Side-chain substitutions in a minibinder against a pyridoxamine 5'-phosphate oxidase N-terminal domain-containing protein

The site on this pyridoxamine 5'-phosphate oxidase N-terminal domain-containing protein posed a problem of mixed chemistry. Hydrophobic side chains lay among hydroxyls, histidines and charged groups, so a binder covering the greasy surface also risked stripping water from polar neighbors.

Target sequence: MKRDLQGLFGSQRLAVLATQNQGQPYSSLVAFAASEDLEQLFFATTRATRKYANLSSDPRVAMLIDNRSNEAADFRWAMAVTATGKAGEVEGQEREKVLRIYLAKHPHLEDFVSSPSCALLKIRVERYYVATRFQNVIEVHVEP

Starting 75-residue minibinder: MNFTMKEKRKLAKELQKMLFKKLKTGASPEDKIEILLFINSLIVDILTEEGGEEDYDLAEKLLKKAGEELKKALQ

This is the structural model for those sequences.
Amino acid sequence: MKRDLQGLFGSQRLAVLATQNQGQPYSSLVAFAASEDLEQLFFATTRATRKYANLSSDPRVAMLIDNRSNEAADFRWAMAVTATGKAGEVEGQEREKVLRIYLAKHPHLEDFVSSPSCALLKIRVERYYVATRFQNVIEVHVEP
Amino acid sequence: MNFTMKEKRKLAKELQKMLFKKLKTGASPEDKIEILLFINSLIVDILTEEGGEEDYDLAEKLLKKAGEELKKALQ
């Protein structure tokens, strides 16, 4: 399972982030990276976005990462993963570490992430929900 | 942090400048498409939550122009 997740996260660059405001869900696109141990997911956004306002008010988030091609073969081979956890902005020396991981995957986003208006976010993953072969769903608990 | 619509419009235009700069590099077509999708999603997010018709029109204009710049960059 961990190897399969590492493969998916290595091959995919964009994911869907779910945030909420007073129960109203909002889905948005993010460029993501993962820690090697899969305990943390990273993304960046400007502080002016709805997703940033939402997670600042309530840090509970979900992220959907998948490799679907929207072709018939997806029903046999596609993998979709939902991570749930809590998001927070990284600062100081931790920001430097996370930035290295993030830019190793997304080197073309350096100017964006260097902007003063950009926040770099960390999700502390609590659970992974792994769906394979359309109807096969496995829950993976990450909390210690 | 509260942003005015004036500040959001300025930021959207700054994001588009960053996109156009990256489209002019030697990055792969896949990387250029990724950057375009990512930046355009931010522009829509910024302009449409509290914006009026003029802000929806601005978002449409910026996205359309980004598509034309991508075509030029991929030829």

All structures and binding changes were computed, and none was checked by experiment. Each candidate was built on the best design so far, called the parent sequence. Residues belong to the binder unless marked as the target's.

1. T25S changed a loop threonine that had no lasting contact with the target. The modeled complex suggested essentially unchanged binding, and the parent sequence was kept. Serine made no lasting contact either. M1 lost its contact with target R47 and K22 its salt bridge to target D111, apparently at little cost.

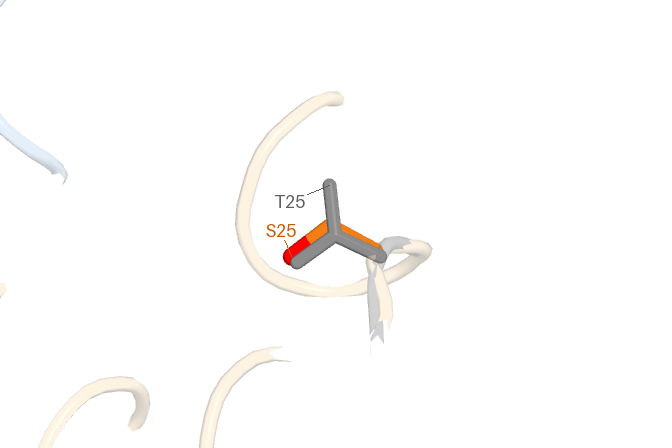
T25S, with the old side chain gray and the new one orange; target residues, blue in the close-ups, are too distant to appear here. Throughout, dashed lines are the polar contacts of just the one model drawn; the text goes by what most predictions agree on, which may be fewer bonds.

2. E34Y replaced a helix 2 glutamate that lay against target R13 and L14, forming a salt bridge with the arginine and a hydrogen bond with target H106. The prediction made it a winner by a wide margin, and it entered the parent sequence. Tyrosine gave up the salt bridge but kept those neighbors and the hydrogen bond, while also resting against the histidine. Its ring probably covered more surface without sacrificing a polar tip. Elsewhere, A27 reached target H108, while M1 lost target R47, and the salt bridges from K22 and D45 to target D111 and K51 lapsed.

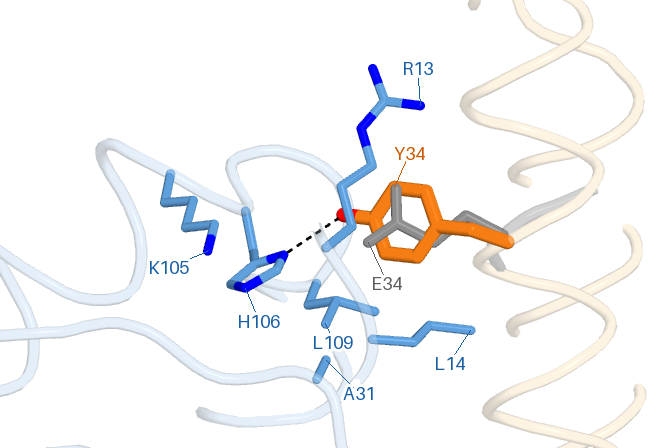
E34Y among target R13, L14, A31, K105, H106 and L109.

3. F38L exchanged the helix 2 phenylalanine seated against target V30, A31, L109 and F112. The computed consequence was no real difference, so F38 stayed. Leucine reached only target V30 and L109, suggesting that a smaller hydrophobic side chain could serve this patch adequately.

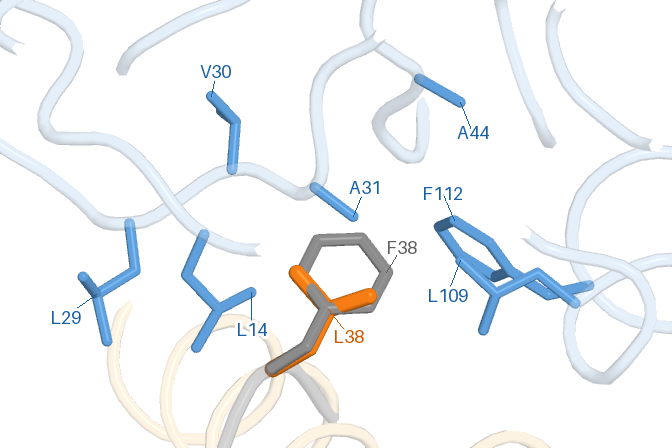
F38L with nearby target residues, including V30, A31, L109 and F112.

4. S41W enlarged a helix 2 serine that touched target L29. Predicted binding suffered, and the candidate was dropped. Tryptophan found no partner beyond that leucine, while D45 regained its salt bridge to target K51 and A27 lost target H108. The contacts did not clearly explain the decline, although the bulky ring may have fitted poorly.

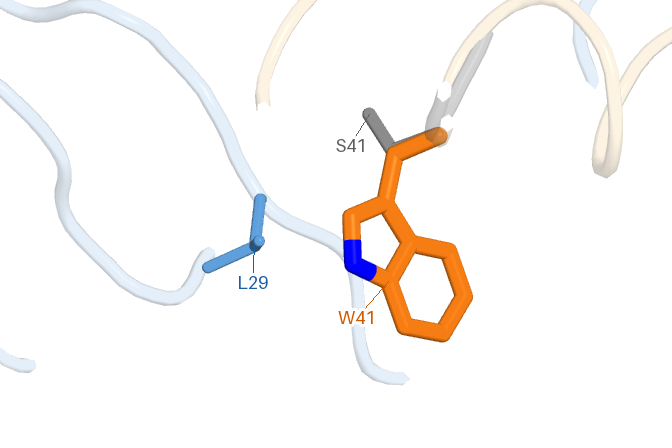
S41W beside target L29.

5. F38D and E49H together altered the phenylalanine on the target's hydrophobic patch and a loop glutamate touching target R50. Modeling indicated much looser binding, and neither was kept. The binder could not be placed reliably, leaving its new contacts unknown. Burying aspartate among nonpolar groups was a plausible cause, but neither substitution was tested alone.

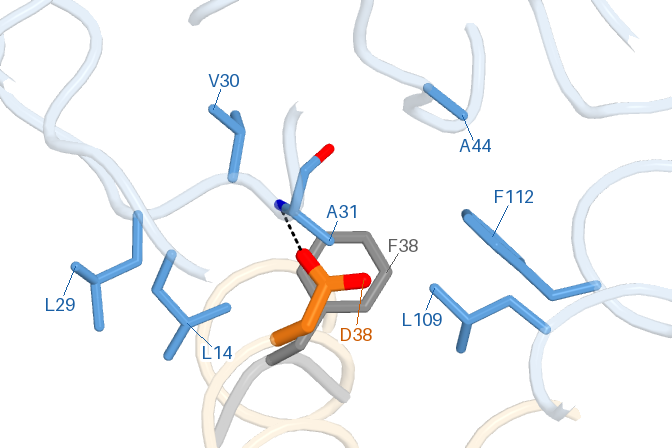
F38D with nearby target residues, including V30, A31, L109 and F112.

6. L42E put an acid in place of a helix 2 leucine that touched target F112. It was a predicted winner and was carried forward. Glutamate kept that contact, hydrogen-bonded to target T45 and T46, including the latter's backbone, and formed a salt bridge with target K51. It likely satisfied polar groups that leucine could not. I39 also met target F112 and D45 paired with target K51 again, while L11 lost target T46 and F38 lost target A31.

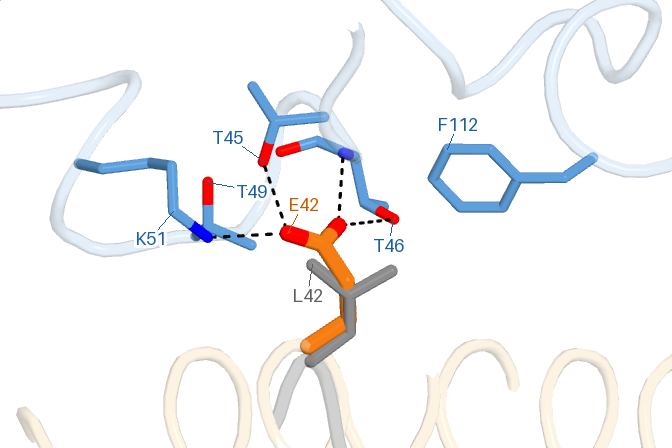
L42E among target T45, T46, T49, K51 and F112.

7. E42D and D45L shortened that glutamate and removed a helix 2 acid that engaged target Y26, T49, R50 and K51. The computed result was a large loss, and the parent sequence stood. No dependable bound structure emerged. A shorter reach at position 42 and lost polar bonds at position 45 could both have mattered, but their effects were not separated.

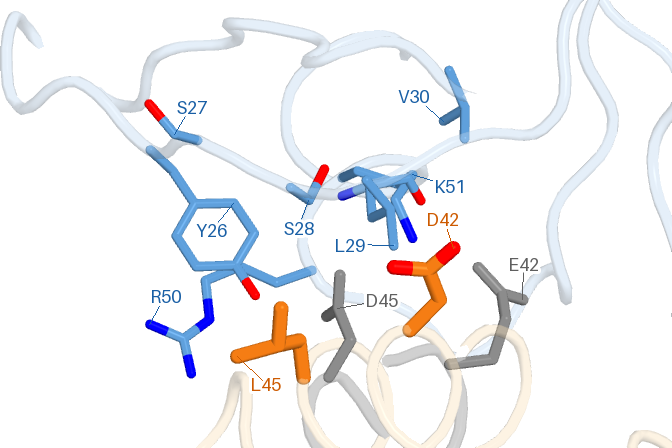
D45L and E42D, laid onto the earlier design's pose, with target Y26, S27, S28, L29, V30, R50 and K51.

8. E49Y replaced the loop glutamate lying against target R50. Predicted binding improved, and the substitution was retained. Tyrosine spread across target T49, R50 and A53, although I46 lost its contact with target T49. The glutamate had formed no salt bridge with the arginine, so the ring probably added coverage at little electrostatic cost.

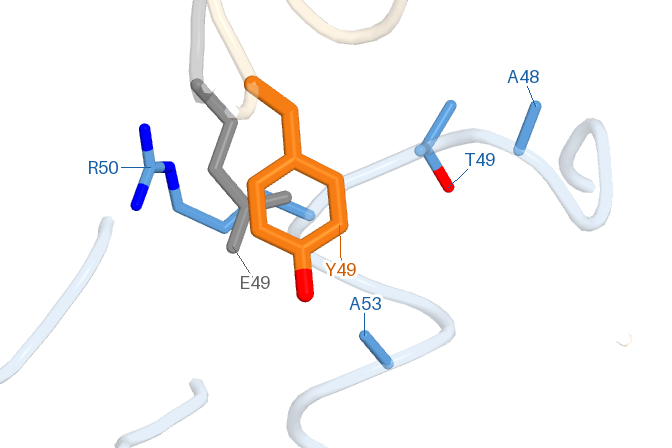
E49Y beside target A48, T49, R50 and A53.

9. M18I introduced branching at a helix 1 position that now touched target D111. The model suggested about the same binding, so M18 remained. Isoleucine met the same aspartate, and the loss of a hydrogen bond from D45 to the backbone of target K51 had no evident cost.

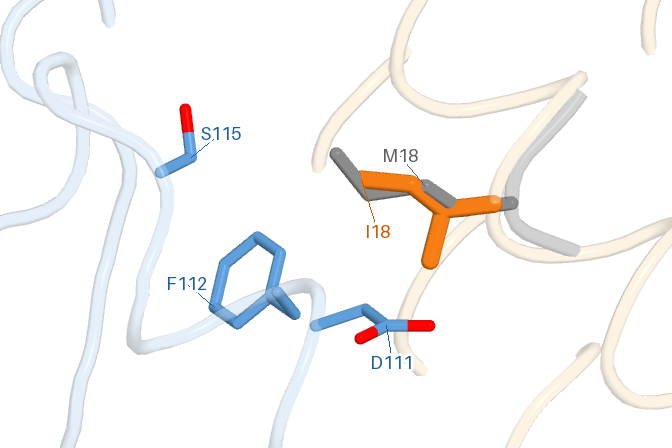
M18I near target D111, F112 and S115.

10. M18R placed a positive charge where the same methionine met target D111. This candidate was neutral in the prediction and was set aside. Arginine only grazed target D111 and S115 and formed no salt bridge, so a nearby opposite charge was apparently not enough to help.

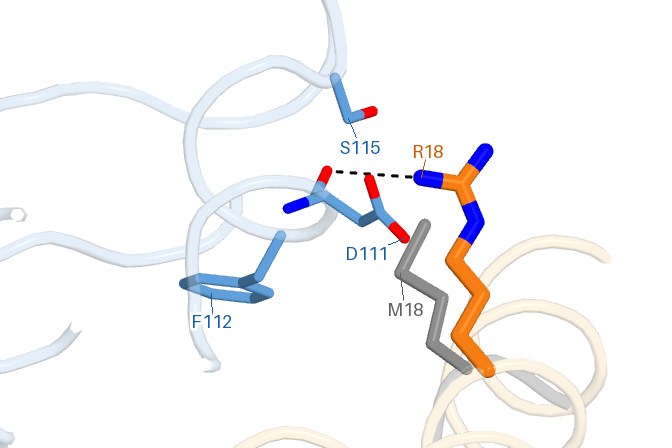
M18R near target D111, F112 and S115.

11. D45N neutralized the aspartate that touched target T49, hydrogen-bonded to target Y26 and the backbone of target R50 and K51, and paired with that lysine's charge. The modeled effect on binding was a loss, and D45 was kept. Asparagine retained only the bond to target Y26 and the contact with target T49, while I35 lost target L109. Because the two side chains are similar in size, the carboxylate's charge and ability to accept hydrogen bonds probably made the difference.

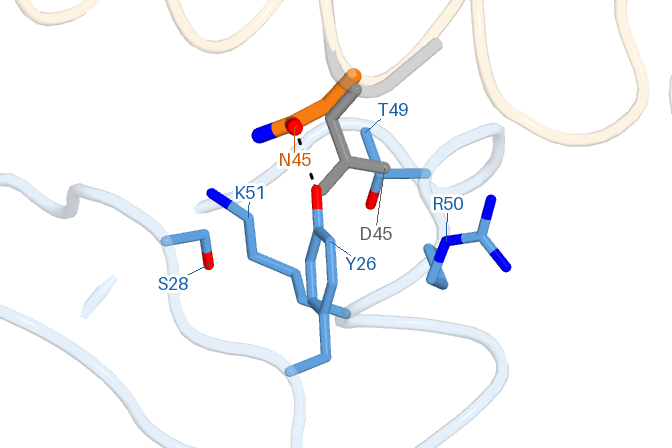
D45N among target Y26, S28, T49, R50 and K51.

12. K22F and L37K changed a helix 1 lysine against target H108 and a helix 2 leucine against target L14. Computed binding improved, and both joined the parent sequence. Each new residue kept its predecessor's partner, while I39 no longer rested on target F112, nor S41 on target L29. Phenylalanine may have suited the histidine ring, and lysine's hydrocarbon stem may have stood in for leucine, but neither substitution could be credited alone.

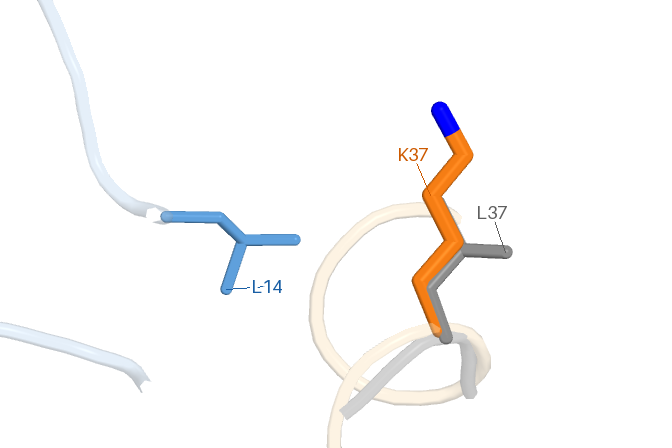
L37K beside target L14.

13. I46M exchanged a helix 2 isoleucine touching target T46 and A48. The modeled complex pointed to little change in binding, and I46 stayed. Methionine kept both neighbors and added target T49, with its greater flexibility perhaps offsetting the extra contact.

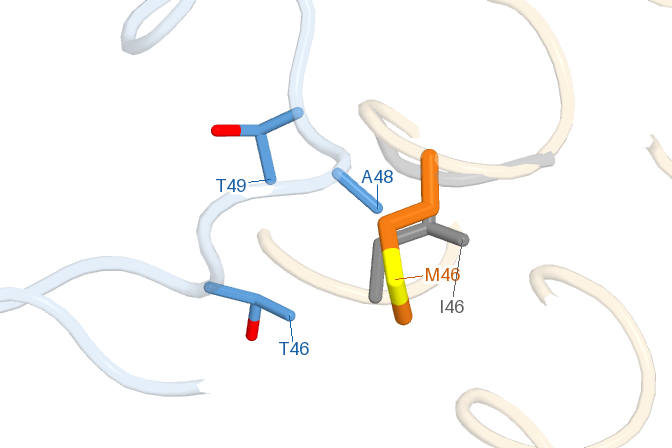
I46M beside target T46, A48 and T49.

14. A27K lengthened a loop alanine that just brushed target H108. It came out neutral for predicted binding and was not adopted. Lysine lay more fully against the histidine, but that contact seemed to be worth little.

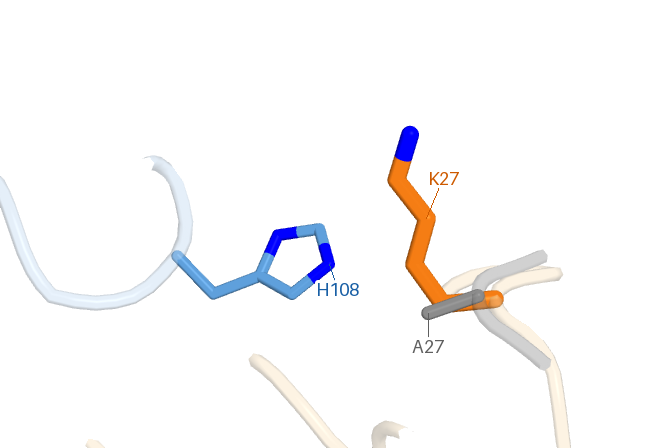
A27K beside target H108.

15. S41W and Y49E replaced the serine now hydrogen-bonded to the backbone of target L29 and the tyrosine covering target T49, R50 and A53. The computed consequence was a large loss, and both were discarded. Tryptophan touched target S28 and L29 without that bond, and glutamate reached only target R50. I39 regained target F112, while K8 lost target A48. Both substitutions probably contributed, given candidates 4 and 8.

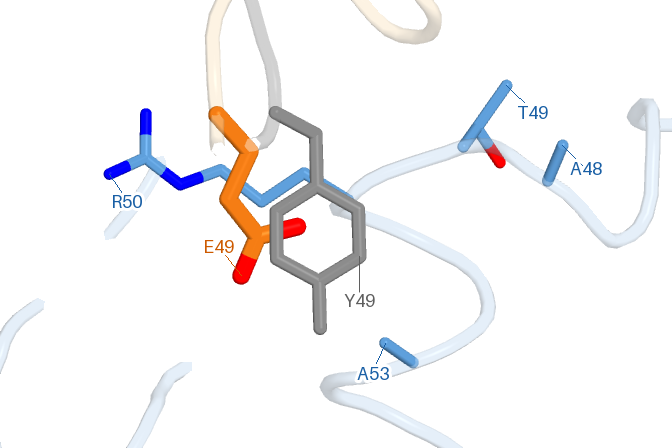
Y49E beside target A48, T49, R50 and A53.

16. L11I reshaped a helix 1 leucine resting against target S117. Predicted binding was essentially unaffected, and L11 remained. Isoleucine made only glancing contact with target T46, A48 and S117, while S41 settled against target L29. The exact shape at position 11 appeared to matter little.

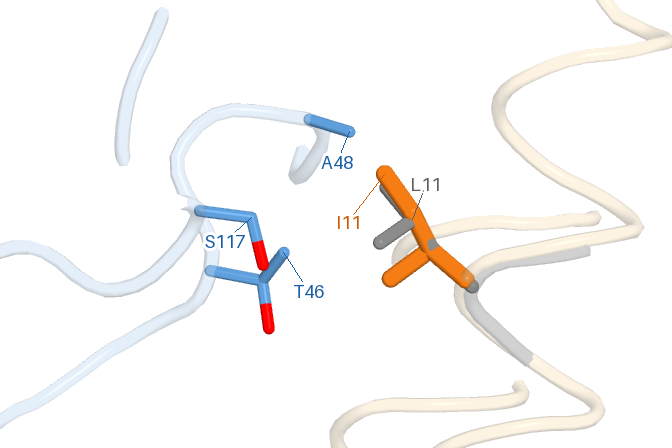
L11I near target T46, A48 and S117.

17. L11I and Y49L combined that substitution beside target S117 with replacement of the tyrosine spanning target T49, R50 and A53. The model suggested looser binding, and the parent sequence was kept. I11 again only skimmed the surface, and L49 touched target R50 alone. I39, S41 and I46 gained contacts, while K8 lost target A48. Since L11I alone had been neutral, removing the tyrosine was the likely cause.

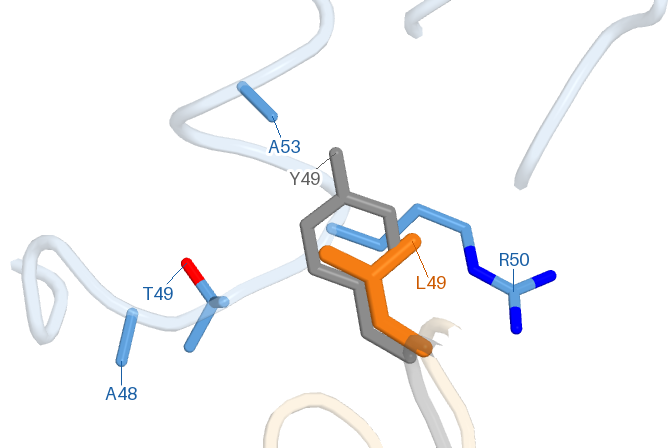
Y49L beside target A48, T49, R50 and A53.

The best design was candidate 12, which carried K22F, E34Y, L37K, L42E and E49Y. It was predicted to bind far better than the starting design, with a confidently modeled interface.

Final sequence: MNFTMKEKRKLAKELQKMLFKFLKTGASPEDKIYILKFINSEIVDILTYEGGEEDYDLAEKLLKKAGEELKKALQ

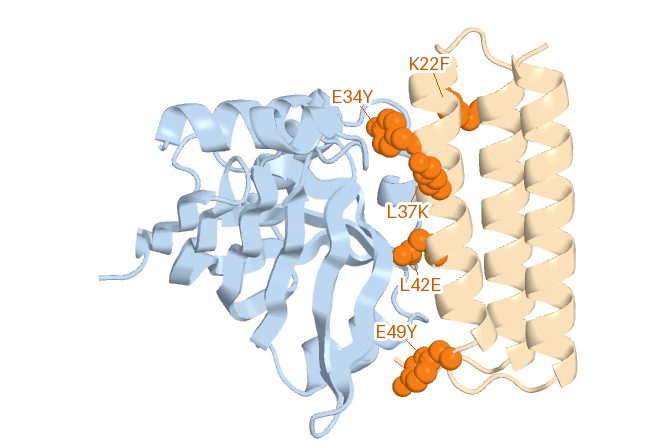
The final complex, with the target pale blue, the binder pale orange and side chains that differ from the start as orange spheres.

The predictions favored an interface carried by helix 2 and the loop after it. They preferred tyrosine at position 34, against target R13, L14 and H106, and at position 49, across target T49, R50 and A53. Between these, they favored a hydrophobic phenylalanine or leucine at 38, a small serine at 41, and the carboxylates of E42 and D45, which shared target K51 and hydrogen-bonded around it. F22 and K37 were favored as a pair, while the substitutions tried at 11, 18, 25, 27 and 46 made little difference. The models argued against tryptophan at 41, asparagine at 45, glutamate or leucine at 49, and the combinations F38D with E49H and E42D with D45L.